# A helical minibinder against a putative bacterial nitroreductase

The surface in question, on a bacterial putative NAD(P)H nitroreductase, is formed by two helical stretches and the loops beside them. It combines small hydrophobic side chains, a few charged groups and exposed backbone. A 63-residue minibinder covers it with two helices and their connecting loop.

Target: MQPPSIHQLIRTRRTIKPAQMDARPIDRDQIQTLLEDANWAPTHGLTEPWRFTVFLGDARKRLAQMLAQTYREITPPGEFKQNKFDSFAVNPTLAPLVIAIGMKRQPSKKISEIDEIAAVACAVQNIHLSATALGLGGFWSSNPAACSDAMRNFVGLGEEDRVLGLFYVGYPATDWPAGTRQPIADKVRWETE

Starting binder: MTFEELYEKLASFFRKMLRLYRGRPESRSLDFFLDVFETAYFIRGGSEADLPKAKELFKELAR

Nothing here is measured in a laboratory: structures and outcomes alike are computed. Each variant is made from the best design so far, called the template, and compared with it.

## 1. S12D

With S12D in place, the target is predicted to be engaged about as well as by the template. Ser12, in the binder's first helix, has no persistent contact with the target, and neither does the aspartate. The added charge apparently lies too far from the interface to matter, and serine stays.

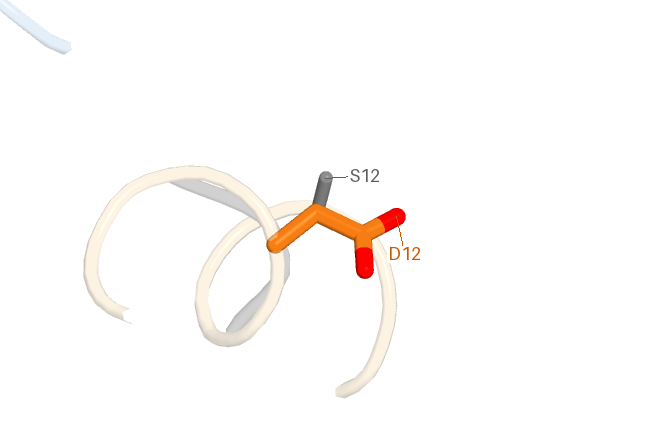
The S12D change, with no target residue near enough to draw; in all close-ups the old side chain is gray, the new one orange and target residues blue. Throughout, dashed lines are the polar contacts of just the one model drawn; the description keeps to bonds found in a majority of the models.

## 2. I43L

In silico, the I43L variant's affinity declines relative to the template. Ile43, in the binder's second helix, nestles among the target's Ala64, Gln65, Phe85 and Ala89, whereas the leucine variant cannot be placed reliably on the target. The two side chains are equal in size but branch at different carbons, which suggests that this site reads shape as well as hydrophobicity. Isoleucine is retained.

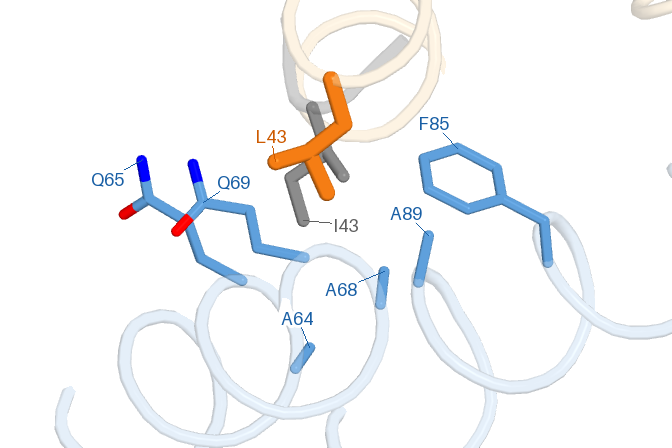
I43L amid the target's Ala64, Gln65, Ala68, Gln69, Phe85 and Ala89.

## 3. T39V

The T39V change seems to hurt predicted binding. Thr39, a turn earlier on the same helix, rests against the target's Lys61; with valine, the binding arrangement becomes uncertain. Valine keeps threonine's outline but replaces its hydroxyl with a methyl. Some polarity may be preferred beside the lysine, although no hydrogen bond is seen that would establish this. Threonine stays.

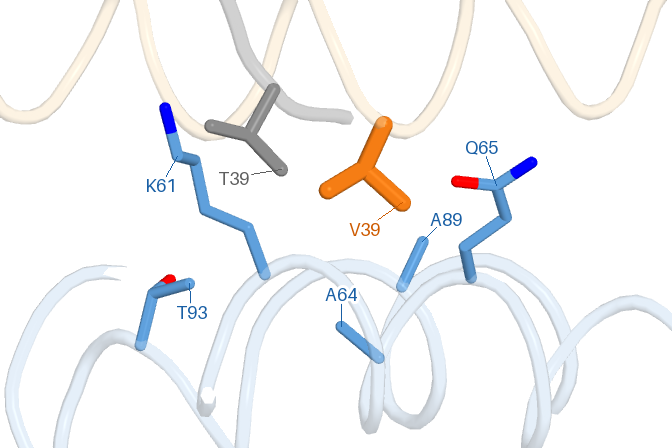
T39V with the target's Lys61, Ala64, Gln65, Ala89 and Thr93.

## 4. V36L

The V36L variant is predicted to associate with the target far less readily than the template. Val36, also in the binder's second helix, fits against the target's Val90, Thr93 and Leu94. Leucine yields no dependable model of the complex. It reaches farther and lacks valine's branch next to the backbone, so it probably fits this largely nonpolar patch poorly. The change is dropped.

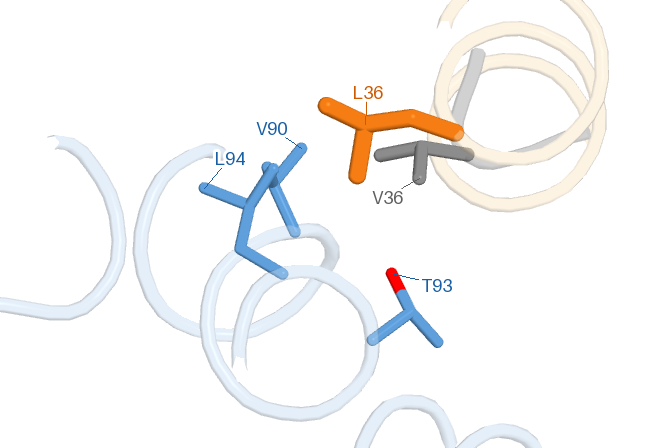
V36L overlaid on the template's pose, beside the target's Val90, Thr93 and Leu94.

## 5. F32L

Within the binder, the F32L change greatly decreases predicted affinity for the target. Phe32, early in the second helix, lies against the target's Leu94, and without it the binder's placement is unresolved. Leucine is still hydrophobic, but it may be unable to replace the reach and flat face of the ring. Phenylalanine is kept.

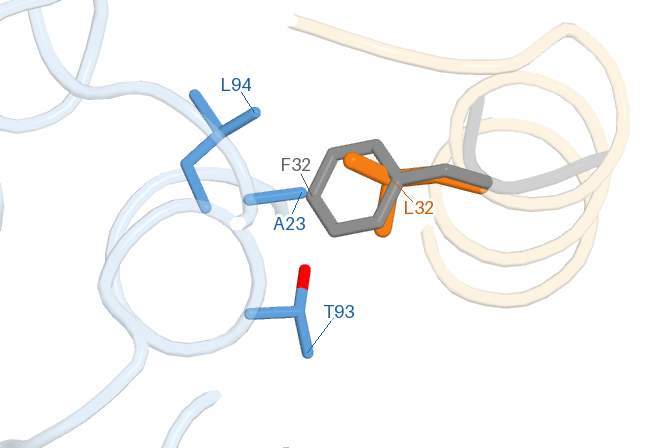
F32L near the target's Ala23, Thr93 and Leu94.

## 6. F33Y

Built from the template, the F33Y variant is predicted to be the stronger binder. Phe33, in the binder's second helix, has no steady partner on the target, and the tyrosine only grazes the target's Leu94. The clearer gain is in the binder's loop, where Glu26 now forms a backbone-to-backbone hydrogen bond with the target's Ala23 and leans on the target's Arg24. The added hydroxyl may therefore act indirectly, by influencing how the loop settles. This variant becomes the template.

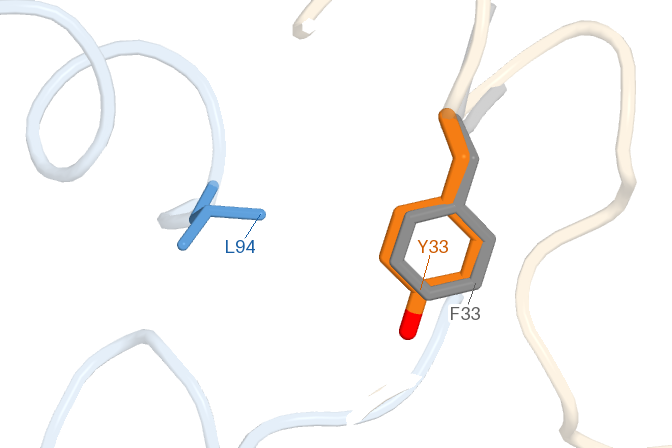
F33Y and the target's Leu94.

## 7. A11S, P25S and D31E

With A11S, P25S and D31E in place, the target is predicted to be engaged better than by the template. Binder positions 11 and 31, in the first and second helices, make no lasting target contact before or after. In the loop, Ser25 touches the target's Asp22 and Ala173, which proline did not.

The binder also shifts on the surface. Its Lys16 gains a hydrogen bond to the target's Asn83 and lies against Asn83 and Asp86. Meanwhile, the binder's Phe13 leaves the target's Ser87 and Val90, and Phe14 also leaves Val90. Removing proline could let the loop adapt, but no single change can be credited. All three are carried forward.

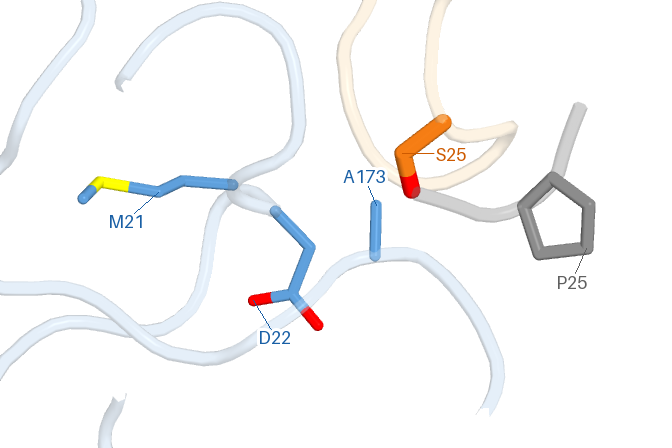
P25S with the target's Met21, Asp22 and Ala173, the previous binder overlaid on the new pose.

## 8. V36N

The V36N variant's computed affinity falls far below the template's. The binder's valine meets the target's Val90, Thr93 and Leu94, while asparagine leaves no trustworthy arrangement. An amide is costly to bury without hydrogen-bonding partners, and this patch offers few. Together with V36L, the result suggests a need for both nonpolar character and a compact, branched shape. Valine stays.

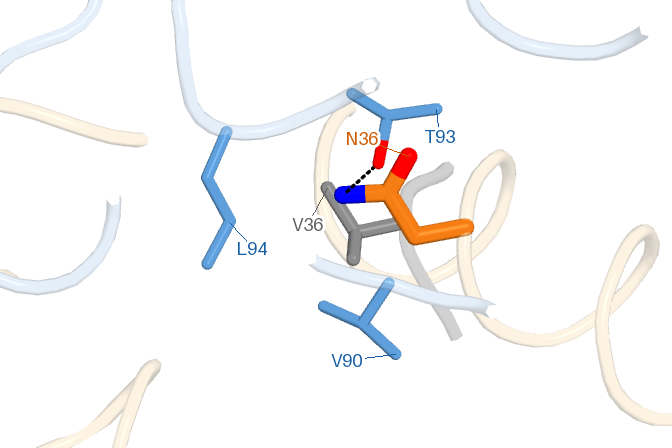
V36N facing the target's Val90, Thr93 and Leu94.

## 9. F32Y

The F32Y change appears to weaken modelled binding. The binder's ring gives up the target's Leu94 and touches Ala23 instead. In the binder's loop, Ser25 loses contact with the target's Asp22, and Arg28 loses its hydrogen bond to that residue's backbone. The hydroxyl plausibly displaces the ring and disturbs the loop. Since leucine also fares poorly here, the position seems to favor a ring without a polar tip, and Phe32 remains.

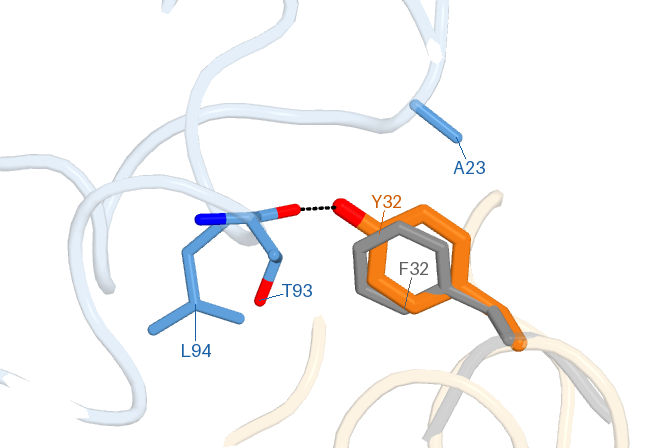
F32Y among the target's Ala23, Thr93 and Leu94.

## 10. I43F

The I43F variant is expected to associate much less readily than the template. Isoleucine's fit among the target's Ala64, Gln65, Phe85 and Ala89 gives way to an ill-defined complex. A rigid ring is probably too bulky for a site that does not even welcome leucine's different branching. The template is unchanged.

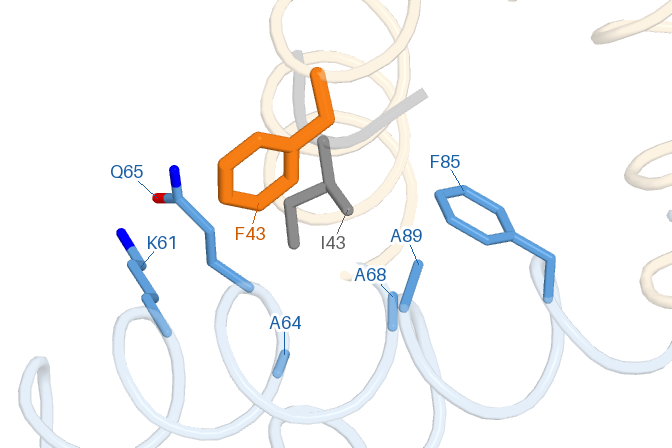
I43F overlaid on the template's pose, with the target's Lys61, Ala64, Gln65, Ala68, Phe85 and Ala89.

## 11. M17S, Y33W and D35M

Together, the M17S, Y33W and D35M changes sharply decrease the binder's predicted affinity. In the template, Met17 of the first helix brushes the target's Val90, Tyr33 brushes Leu94, and Asp35 of the second helix forms a salt bridge with the target's Lys61. The variant has no reliable placement. It removes the charge needed for that bridge, shrinks a hydrophobic side chain and enlarges a ring, and any of these could be responsible. None is kept.

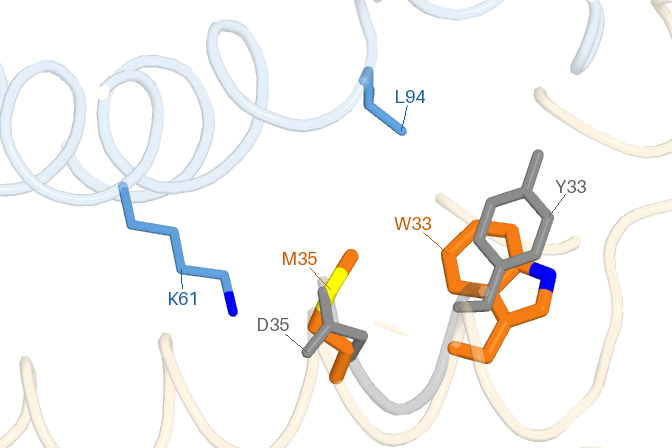
D35M and Y33W overlaid on the template's pose, with the target's Lys61 and Leu94.

## 12. M17D

Made from the same template, the M17D variant is predicted to be by far the weaker binder. Met17 has only a glancing contact with the target's Val90, yet aspartate leaves the whole complex uncertain. That contact hardly explains so large a loss. A charge may be unwelcome near the hydrophobic patch, or methionine may support the binder's own fold; either reading is compatible with the preceding variant, which carries serine here. Methionine stays.

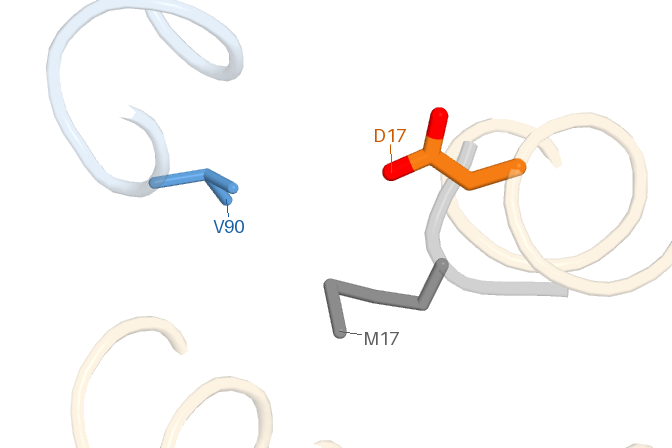
M17D overlaid on the template's pose, near the target's Val90.

## 13. K16H

With K16H in place, the modelled binder engages the target less well than the template does. Lys16, in the first helix, hydrogen-bonds to the target's Asn83 and Ser87 and lies along Asn83 and Asp86. Histidine keeps none of these contacts, and the binder's Arg28 also loses its bond to the backbone of the target's Asp22. The shorter, polar ring seems to find no substitute for lysine's interactions, and it is not adopted.

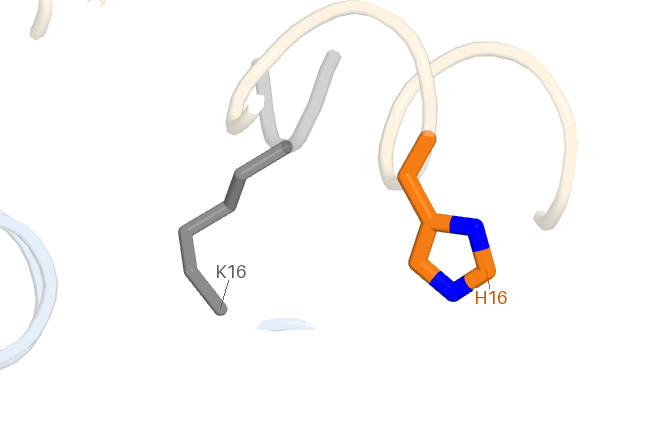
K16H, with the previous binder overlaid on the new pose and no target residue near enough to draw.

## 14. R28H, V36L and I43F

In silico, the affinity of the variant carrying R28H, V36L and I43F drops steeply from the template's. Arg28, in the binder's loop, hydrogen-bonds to the backbone of the target's Pro18, Met21, Asp22 and Leu94, and rests on Met21, Asp22 and Ala23. Histidine is unlikely to span that network, and the variant has no well-defined bound position. However, V36L and I43F are each very damaging in the earlier predictions, so the cost of R28H cannot be separated from theirs. All three are discarded.

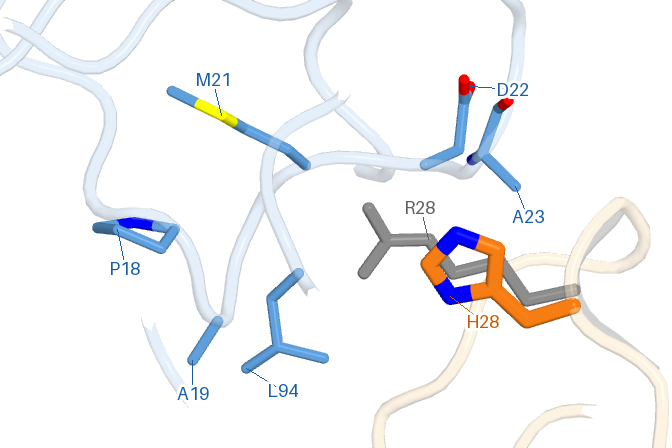
R28H with the target's Pro18, Ala19, Met21, Asp22, Ala23 and Leu94.

## 15. K16N, R28N and V36I

The K16N, R28N and V36I changes together seem to hurt predicted binding badly. The binder's Asn16 loses lysine's target contacts. Asn28 bonds to the backbone of the target's Met21 and Ala23 and touches Asp22, but no longer reaches Pro18 or Leu94. Ile36, branched like valine, still meets the target's Val90, Thr93 and Leu94.

The binder shifts, bringing Phe13 against the target's Asp86 and Ser87, and Phe14 against Val90. Its Leu20 parts from the target's Leu94, and Ser25 from Asp22 and Ala173. The two shortened side chains are plausible causes, though no change is isolated. The template stands.

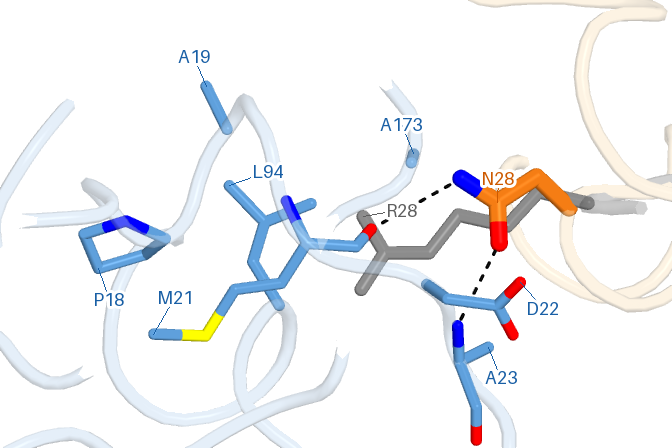
R28N with the target's Pro18, Ala19, Met21, Asp22, Ala23, Leu94 and Ala173.

## 16. K16F

The K16F variant is predicted to associate more readily than the template. Lysine's hydrogen bonds to the target's Asn83 and Ser87 are exchanged for a ring lying across Asp86, Ser87 and Val90. The binder's Leu20 also gains contact with Val90, while Val36 loses the target's Thr93. Better cover of the hydrophobic Val90 probably outweighs the lost polar bonds, a compensation that neither histidine nor asparagine provides. The change is kept.

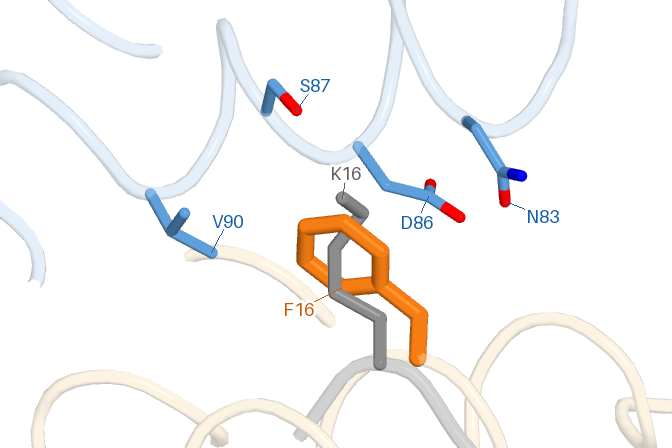
K16F with the target's Asn83, Asp86, Ser87 and Val90.

## What the target asks of a binder

The best design is variant 16, which carries A11S, K16F, P25S, D31E and F33Y. It is predicted to bind far better than the starting design, through a confidently modelled interface.

Final binder: MTFEELYEKLSSFFRFMLRLYRGRSESRSLEFYLDVFETAYFIRGGSEADLPKAKELFKELAR

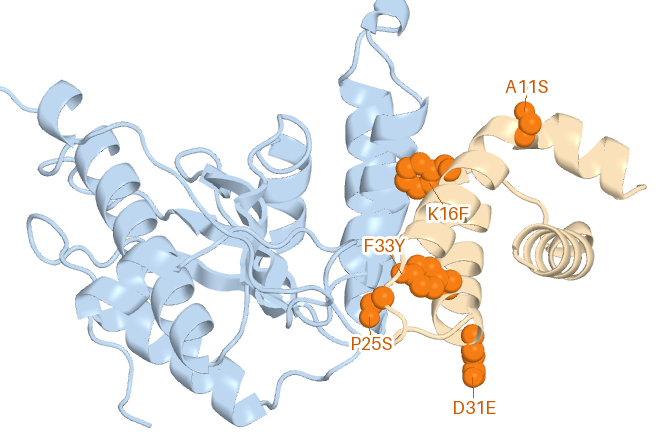
The final complex, with the target pale blue, the binder pale orange and side chains that differ from the start shown as orange spheres.

The predictions favor close hydrophobic cover of the target's Val90 and Leu94, supplied by the binder's Phe16, Leu20, Phe32 and Val36. Phenylalanine does best at 16 and 32, and compact valine at 36. Farther along, the binder's Ala40 meets the target's Ala89, while Ile43 fills the site formed by Ala64, Gln65, Phe85 and Ala89, its backbone bonding to Gln69.

Polar groups complete the modelled interface. The binder's long Arg28 reaches the backbone of the target's Pro18, Met21, Asp22 and Leu94, and Ser27 bonds to that of Ala23. The binder's Thr39 rests on the target's Lys61, and Arg44 pairs with Asp86 while lying against Gln82 and Phe85. Tyrosine is favored at binder position 33, apparently for indirect reasons.

The predictions argue against leucine or asparagine at binder position 36, leucine or phenylalanine at 43, leucine or tyrosine at 32, valine at 39, histidine at 16 and aspartate at 17. Shortening Arg28 also looks risky, though it is tested only in combination. Where the fit is close, the models favor matching a side chain's shape as carefully as its chemistry.